# Fitting a nanobody to a phosphopantetheine binding protein

The surface this nanobody covers is mostly helical, with exposed hydrophobic side chains lying beside acidic ones and a loop along one edge. It belongs to a phosphopantetheine binding protein from Micrococcales, and the sequence may represent just one domain.

Target sequence: MNETAFKEALATFATEPAENLSMTDELDEIGIDSISVFELMIKLEDVVGEHATKIDDDMSTVQDLYDHVRKAAELHASA

Starting nanobody: DVQLQASGGGSVQAGGSLRLSCVASQNIEDFKYMGWYRQVPGSQRERVALIRRDIAGYAGSVEGRFTISRDNAKNSIYLQMNNLKPEDSAVYYCRAVGAGEYWGQGTQVTVSS

Modelled complex:
Amino acid sequence: MNETAFKEALATFATEPAENLSMTDELDEIGIDSISVFELMIKLEDVVGEHATKIDDDMSTVQDLYDHVRKAAELHASA
Amino acid sequence: DVQLQASGGGSVQAGGSLRLSCVASQNIEDFKYMGWYRQVPGSQRERVALIRRDIAGYAGSVEGRFTISRDNAKNSIYLQMNNLKPEDSAVYYCRAVGAGEYWGQGTQVTVSS
């Protein structure tokens, strides 16, 4: 999943449209909390797998979340 | 057409408890996930709790106080709300997501200090 597709998926939960999102944005400042991430991972299950777990509280930026999604997608594709 | 019927709202004092119920018109195992949302007039609807199969997720403001559950035999999900606070006052809506997105009509929760 590339950055553009990821931003489009994330924007459905954010206070900003995809074109206004930056990878350095703080998740809480764009309205993304842990329950939003839980829902996003459910919606992305075809890419990240159904076993993608809840994300640690130490994620703070869009880049951090994208890195997690990319790792999960790589593991899912190799399974 | 899918229908969701939410109930169990009411008025309680702070520290009290309520249990919300949401009954679906179809087998809830056919949905991808379900959940509870709430809205205060003039604000956007916010997520409260979501459930996918046996895994639940909660908003930080309710974690440890609220518990979402499901009963497949009754086509229902529930929200047990303990240690209620005035800021929990809202209309609570259940939602189901599957082939489409479906919302219940809401149930009012009012918590007095």
């Amino acid at each position: 999943m590339n950055e553009t597709a990821f931003k489009e998926a994330l924007a459905t939960f954010a206070t900003e449209p995809a074109e206004n999102l930056s990878m350095t944005d703080e998740l809480d400042e764009i309205g993304i909390d842990s329950i939003s991430v839980f829902e996003l991972m459910i919606k992305l299950e075809d890419v990240v797998g159904e076993h993608a777990t809840k994300i640690d509280d130490d994620m703070s930026t869009v880049q951090d979340l994208y890195d997690h999604v990319r790792k999960a997608a790589e593991l899912h594709a190799s399974a | 057409d899918v229908q969701l019927q939410a109930s169990g709202g009411g008025s309680v004092q702070a520290g009290g408890s309520l249990r919300l119920s949401c009954v679906a018109s179809q087998n809830i195992e056919d949905f991808k996930y379900m959940g509870w949302y709430r809205q205060v007039p003039g604000s956007q609807r916010e997520r409260v709790a979501l459930i996918r199969r046996d895994i639940a997720g909660y908003a930080g403001s309710v974690e440890g106080r609220f518990t979402i559950s499901r009963d497949n035999a009754k086509n229902s999900i529930y929200l047990q709300m303990n240690n209620l606070k005035p800021e929990d006052s809202a209309v609570y809506y259940c939602r189901a997501v599957g082939a489409g997105e479906y919302w219940g009509q809401g149930t009012q929760v009012t918590v007095s200090s």

Residues are numbered sequentially along each chain, not by antibody convention. Every structure and every change in binding described here is a prediction, and none has been measured.

The target's Ile35, Phe38 and Ile42 form a hydrophobic strip, flanked by Glu39, Glu45 and Glu50. The starting binder meets it mainly with CDR1 and CDR2, while its Arg47 in the framework and Arg95 in CDR3 form salt bridges to Glu39. Each round makes one or two swaps in the working design, the best so far, and is compared with it.

## CDR2 along the hydrophobic strip

Round 1 is L50Y/A56Y. The binder's Leu50 rests against the target's Ile35, Phe38 and Glu39, while Ala56 only grazes Phe38. The variant ranks far lower. No reliable pose emerges, so the new contacts are unknown, but a tyrosine may be too large for the space leucine fills.

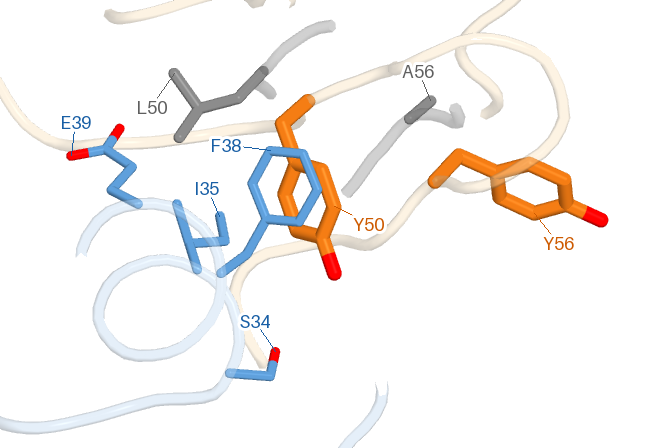
L50Y/A56Y near the target's Ile35, Phe38 and Glu39, with old side chains in gray, new ones in orange and target residues in blue. Only one of the repeated predictions is pictured each time, with dashes for its possible hydrogen bonds; the text follows the consensus of the predictions, so the two can differ.

Round 2, L50T/Y58R, replaces the same leucine along with Tyr58, which brushes the target's Ser34 and Ile35. It scores far below the working design, again without a dependable pose. Threonine would cover less hydrophobic surface. Leucine may be a close fit here, though neither round changes it alone.

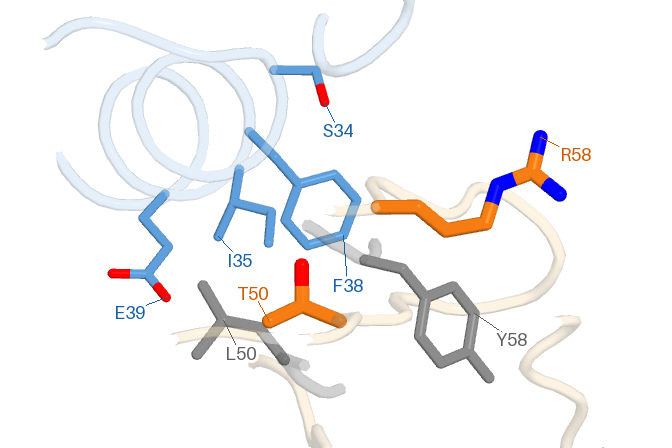
L50T/Y58R beside the target's Ser34, Ile35, Phe38 and Glu39.

In round 3, A56S/G57Y alters two small binder residues: Ala56, just reaching the target's Phe38, and Gly57, skimming Ile35 and Phe38. The result ranks lower. Ser56 makes no lasting contact, and although Tyr57 lies against Ile35 and Phe38, the binder's Lys32 stops packing on the target's Ile42. The ring may be nudging the binder out of position.

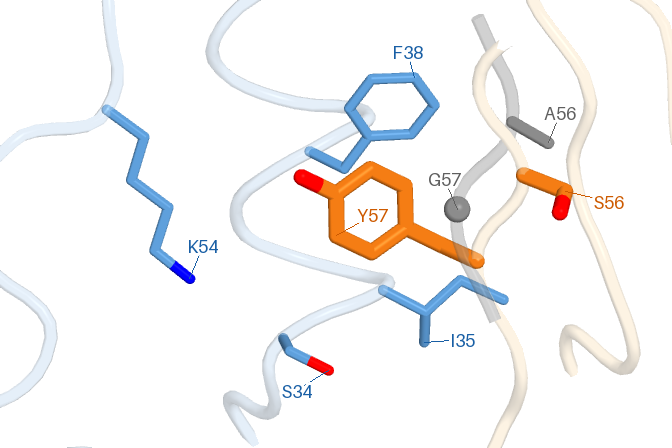
A56S/G57Y with the target's Ser34, Ile35, Phe38 and Lys54.

Round 4 changes only that lightly touching glycine, with G57F. This also scores below the working design. Phe57 meets the target's Phe38 and the binder's Tyr37 gains a hydrogen bond to Glu39, but Lys32 again loses its packing on Ile42. A rigid ring seems an awkward fit at 57.

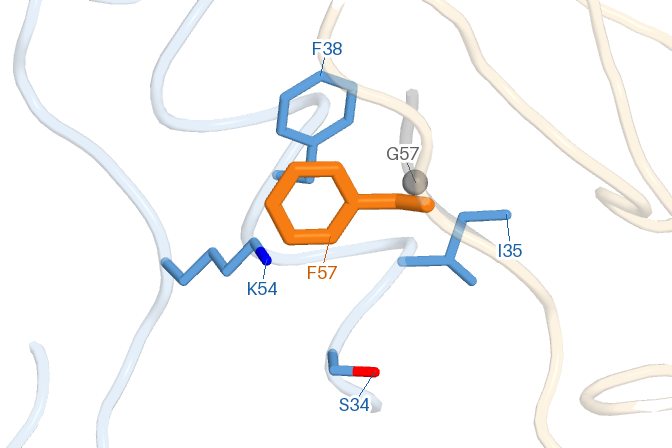
G57F with the target's Ser34, Ile35, Phe38 and Lys54.

Round 5, G57A, adds just a methyl group to the glycine beside the target's Ile35 and Phe38. It ranks about level, and the glycine stays. Ala57 packs against both residues, so there is apparently room for a side chain. Lys32's packing on Ile42 disappears here too, which suggests that this loss alone does not explain the previous two results.

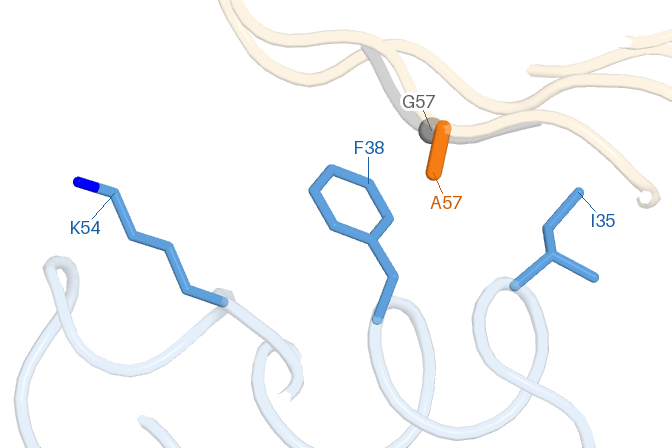
G57A with the target's Ile35, Phe38 and Lys54.

Round 6 brings Y58W/A59L, where the binder's Tyr58 lightly touches the target's Ser34 and Ile35, and Ala59 grazes Ile35. The pair ranks lower. Trp58 hydrogen-bonds to Ser34 through its backbone, and Leu59 hardly reaches Asp33 and Ile35. The binder's Tyr33 and Arg52 gain packing on Phe38, while Lys32 loses it on Ile42 and Glu45. The added bulk may shift the binder while burying little itself.

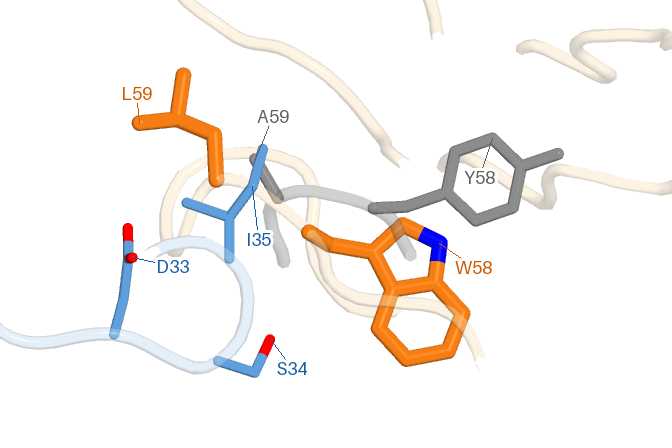
Y58W/A59L near the target's Asp33, Ser34 and Ile35.

## CDR1 and the area around Glu39

Round 7 is Y33Q/R95K. The binder's Tyr33 hydrogen-bonds to the target's Glu39 and lies against it and Ile42. Arg95 forms a salt bridge with Glu39, close to the like charge of the target's Lys43. The variant scores far below the working design, and its pose is uncertain. Glutamine offers less hydrophobic surface and lysine lacks arginine's broad hydrogen-bonding head, so either could be responsible.

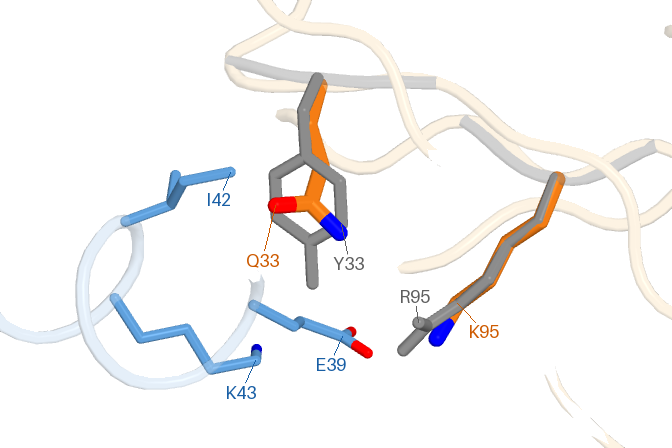
Y33Q/R95K laid onto the earlier design's pose, with the target's Glu39, Ile42 and Lys43.

Round 8, Y33W/I55L, takes the same tyrosine from its place on Glu39 and Ile42 and replaces the binder's Ile55, which packs on the target's Phe38. It ranks lower. Trp33 covers Phe38 and Ile42 but leaves Glu39, and Leu55 moves to the target's Thr53. The binder's Lys32 and Arg47 both lose some packing, though new contacts form elsewhere. Perhaps the larger ring forces a less comfortable arrangement.

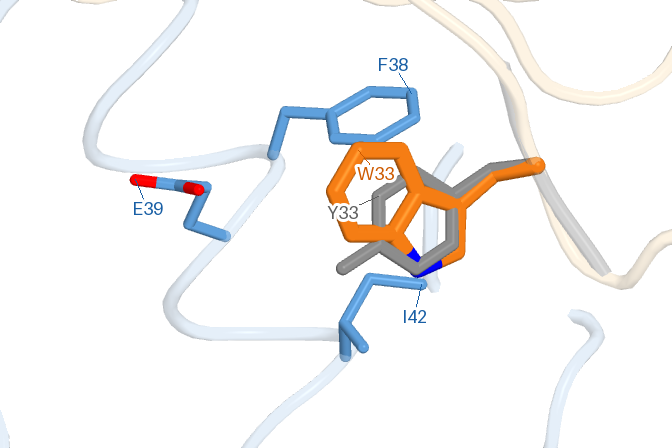
Y33W with the target's Phe38, Glu39 and Ile42, the old binder laid onto the new pose.

Round 9 pairs Y33L/Y58I, removing the binder's hydrogen bond from Tyr33 to Glu39 and the light touch of Tyr58 on Ser34 and Ile35. The ranking is essentially unchanged, and neither swap is kept. Leu33 preserves the packing on the target's Glu39 and Ile42, the binder's Tyr37 picks up a hydrogen bond to Glu39, and Ile58 stays peripheral. Packing may matter more at 33 than the hydroxyl does.

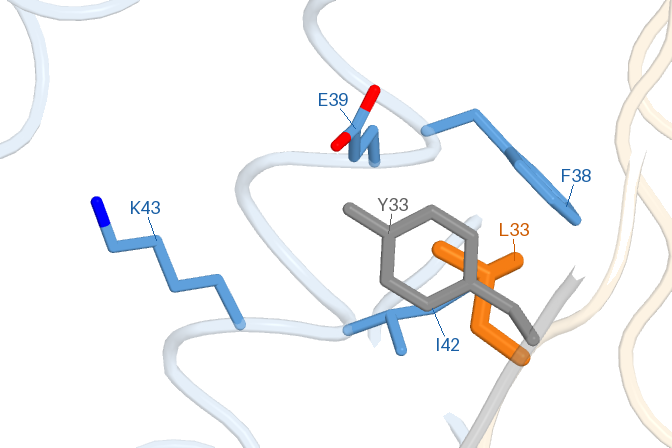
Y33L with the target's Phe38, Glu39, Ile42 and Lys43.

Round 10 makes M34T, at a CDR1 residue with no consistent target contact. It ranks higher and becomes the working design. Thr34 makes no steady contact either, so the interface does not explain the gain. This position usually points into a nanobody's core, where it could influence how CDR1 sits.

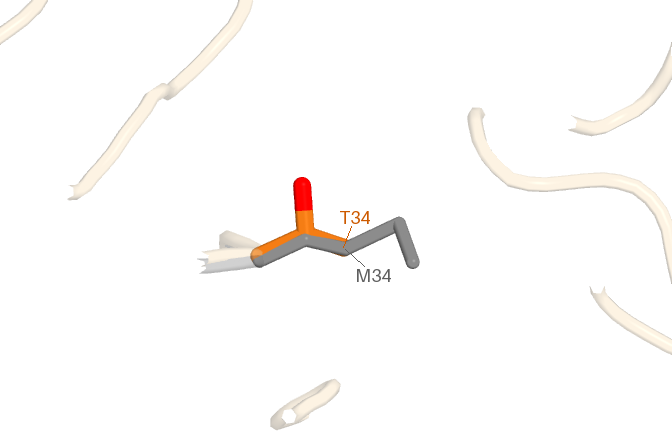
M34T with the old binder laid onto the new pose and no target residue close enough to draw.

## CDR2 from Ser34 to the target's loop

Round 11 is I55F/G57L. In the new working design, the binder's Ile55 only grazes the target's Phe38 and Thr53, and Gly57 skims Ser34, Ile35 and Phe38. The variant ranks far lower. Both new residues press against Phe38, and Leu57 also meets Ile35. Two bulky groups converging on one ring may crowd it.

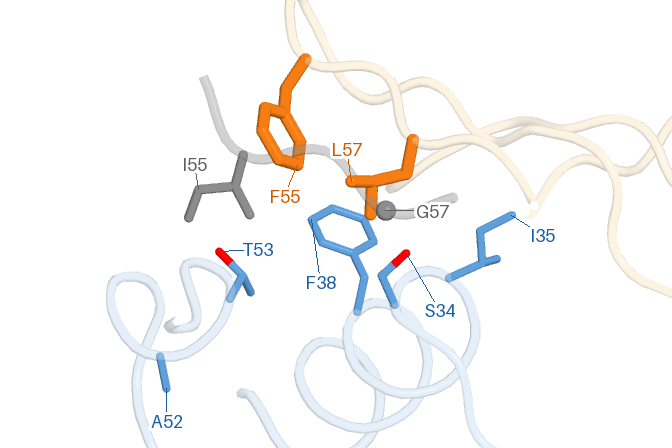
I55F/G57L with the target's Ser34, Ile35, Phe38 and Thr53.

In round 12, A56G/G57Y changes the binder's alanine and glycine at the fringe of the target's Phe38. It scores far below the working design. Gly56 loses contact, Tyr57 packs on Phe38, and the salt bridge from the binder's Arg52 to the target's Glu50 breaks. Making the neighbor smaller does not seem to make room for a ring at 57.

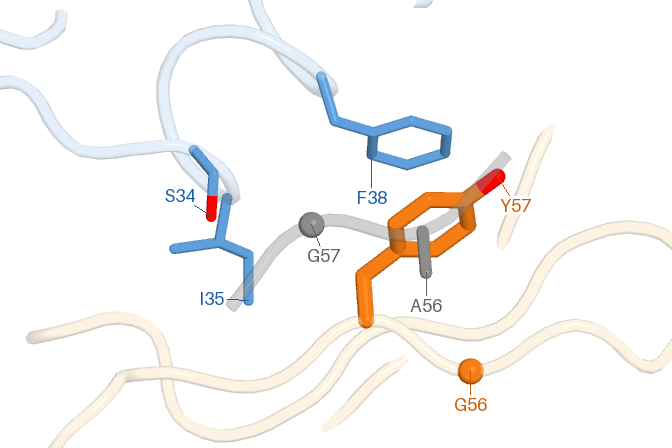
A56G/G57Y with the target's Ser34, Ile35 and Phe38.

Round 13 is I51V/Y58D. The binder's Ile51 just reaches the target's Phe38, and the backbone of Tyr58 now hydrogen-bonds to Ser34 and to the backbone of Ile35. The pair ranks far lower. Val51 remains marginal, Asp58 loses those bonds, and Arg52 trades its Glu50 salt bridge for a hydrogen bond to that residue's backbone. A carboxylate may be unwelcome near the target's Asp33, though the valine could also contribute.

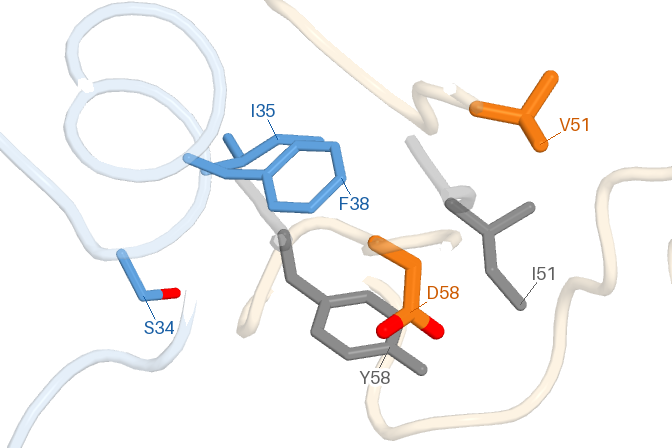
I51V/Y58D with the target's Ser34, Ile35 and Phe38.

Round 14, I55W/Y58K, replaces the isoleucine grazing the target's Phe38 and Thr53 and the tyrosine whose backbone holds Ser34 and Ile35. It scores below the working design. Lys58 keeps the backbone bonds, and Trp55 spreads across the target's Val37, Phe38, Met41 and its own Ile55. The contacts do not account for the drop, and broader packing is evidently no guarantee of stronger predicted binding.

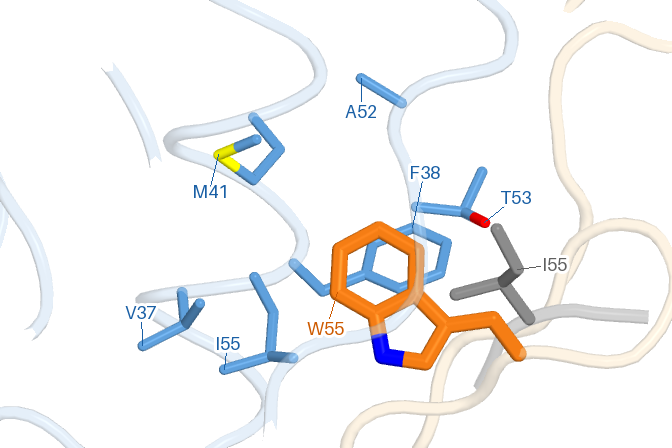
I55W among the target's Val37, Phe38, Met41, Thr53 and Ile55.

Round 15 brings R52Y/I55D. The binder's Arg52 lies along the target's Phe38, Ile42 and Glu50 and forms salt bridges with Glu45 and Glu50, while Ile55 lightly touches Phe38 and Thr53. This variant ranks higher, and both swaps carry forward.

Tyr52 keeps that packing, extends it to Thr53 and hydrogen-bonds to Glu45. Asp55 rests on Phe38 and hydrogen-bonds to Thr53, and the binder's Arg53 gains a salt bridge to Glu45. Tyrosine plausibly suits this border between hydrophobic and acidic surface while its neighbor takes over the charge pairing, but the credit cannot be divided between the swaps.

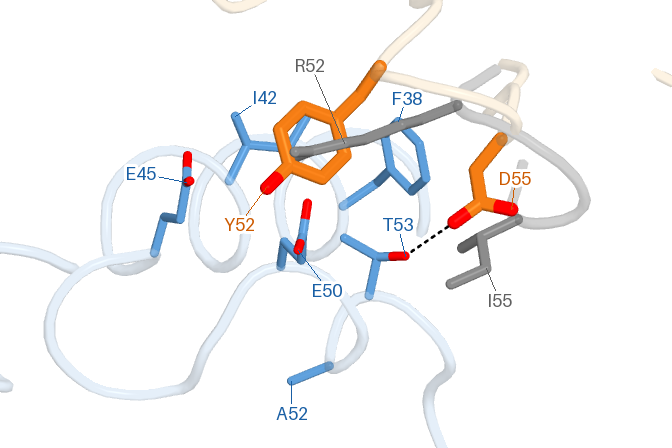
R52Y/I55D with the target's Phe38, Ile42, Glu45, Glu50 and Thr53.

Round 16 makes Y58H alone, at a binder tyrosine that now only brushes the target's Ser34 and Ile35. It ranks far lower and yields no reliable pose. Such light contacts do not explain so large a fall. The tyrosine may help support the binder's own shape in this context.

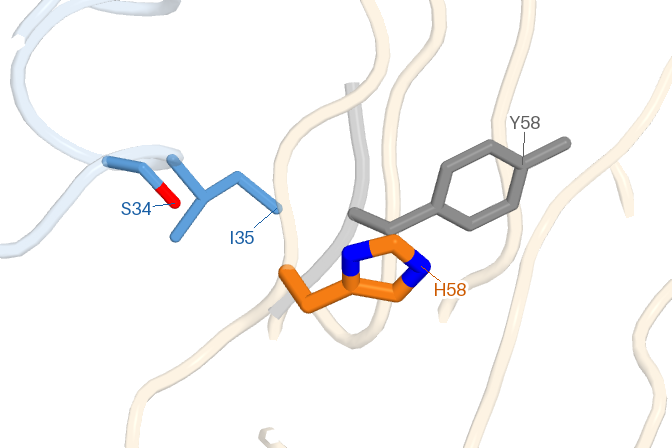
Y58H beside the target's Ser34 and Ile35.

Round 17 is R53Y/D55G. The binder's Arg53 pairs with the target's Glu45 and Glu50, and Asp55 touches Phe38 and hydrogen-bonds to Thr53. The variant scores far below the working design, with no trustworthy pose. With tyrosine already at 52, losing Arg53 probably leaves Glu50 without a charged partner, and glycine may also loosen the loop.

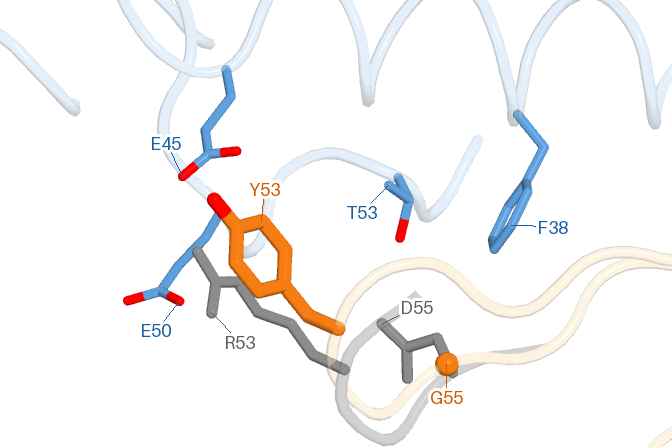
R53Y/D55G laid onto the earlier design's pose, with the target's Phe38, Glu45, Glu50 and Thr53.

## The edge beside Ile35

In round 18, G57V/A59V replaces the binder's glycine skimming the target's Ile35 and Phe38 and its alanine grazing Ile35. It ranks far lower. Val57 packs on Ser34, Ile35 and Phe38, while Val59 stays marginal. The binder's Arg47 gains a hydrogen bond to Ser36 but leaves Phe13, Tyr37 loses its bond to Glu39, and Arg53 lets go of Glu45. Branching so close to the backbone may tilt the interface.

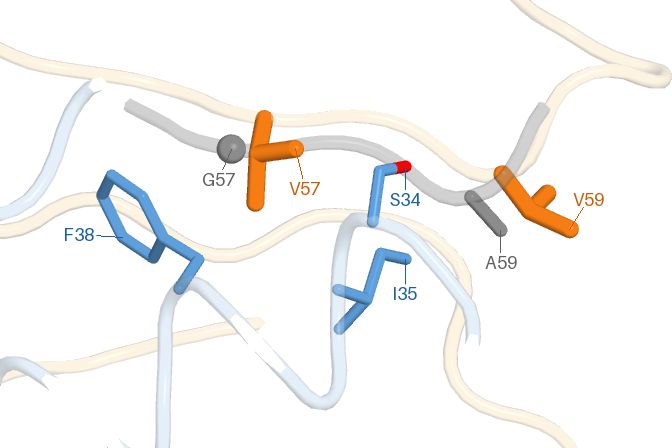
G57V/A59V with the target's Ser34, Ile35 and Phe38.

Round 19 is G57K/Y58H, changing the glycine that skims the target's Ile35 and Phe38 and the tyrosine that brushes Ser34 and Ile35. It scores above the working design, and both swaps are kept.

Lys57 lies along Ser34, Ile35 and Phe38, while His58 only grazes Ile35. The binder's Arg47 gains a hydrogen bond to Ser36 and Tyr52 adds packing on Glu45, although Asp55 loses its bond to Thr53. A flexible, unbranched chain may cover this edge without crowding it. Since Y58H alone ranked far lower on the same background, the lysine is what turns the result around, though it is never tested without the histidine.

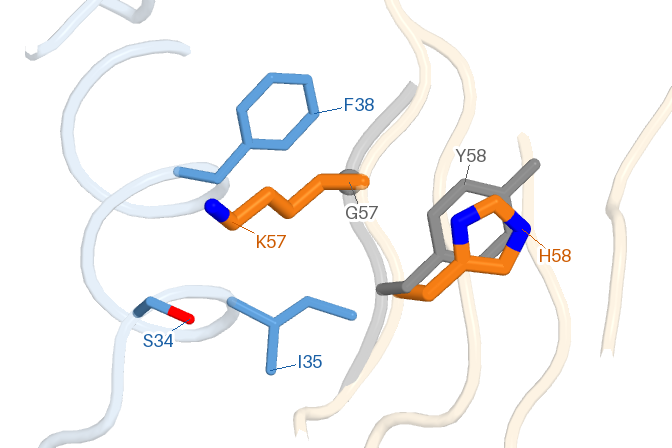
G57K/Y58H with the target's Ser34, Ile35 and Phe38.

## The whole interface

The best design carries M34T/R52Y/I55D/G57K/Y58H. It ranks far higher than the starting nanobody, and its interface is predicted with confidence.

Final sequence: DVQLQASGGGSVQAGGSLRLSCVASQNIEDFKYTGWYRQVPGSQRERVALIYRDDAKHAGSVEGRFTISRDNAKNSIYLQMNNLKPEDSAVYYCRAVGAGEYWGQGTQVTVSS

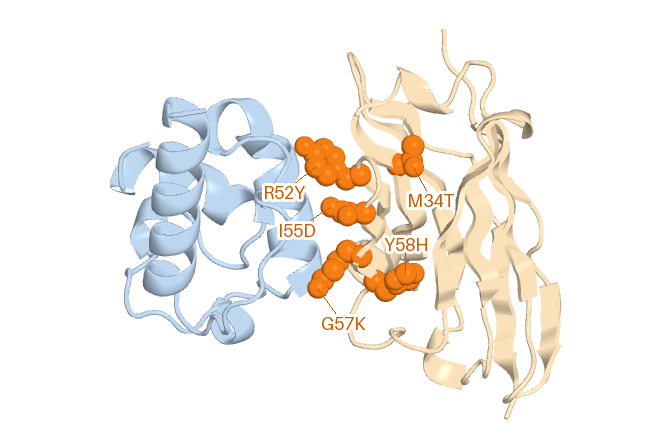
The final complex, with the target in pale blue, the binder in pale orange and the side chains that differ from the start as orange spheres.

The predictions favor a binder that covers the target's Ile35, Phe38 and Ile42 while pairing with the surrounding glutamates. On the binder, that means leucine at 50, a tyrosine or perhaps leucine at 33, and tyrosine at 52 alongside aspartate at 55. Arg47, Arg95, Tyr33 and Tyr37 attend to the target's Glu39, while Lys32 pairs with Glu45 and Arg53 with both Glu45 and Glu50. Several of these roles rest on modelled contacts rather than isolated swaps. Threonine is favored at the binder's position 34, away from the interface, and lysine at 57 together with histidine at 58.

The predictions argue against rings or branched side chains at the binder's 57, large aromatics at 55, and histidine at 58 on its own. They also discourage swaps that disturb Leu50 or remove Arg53, and added bulk that gains local packing at the expense of the salt bridges.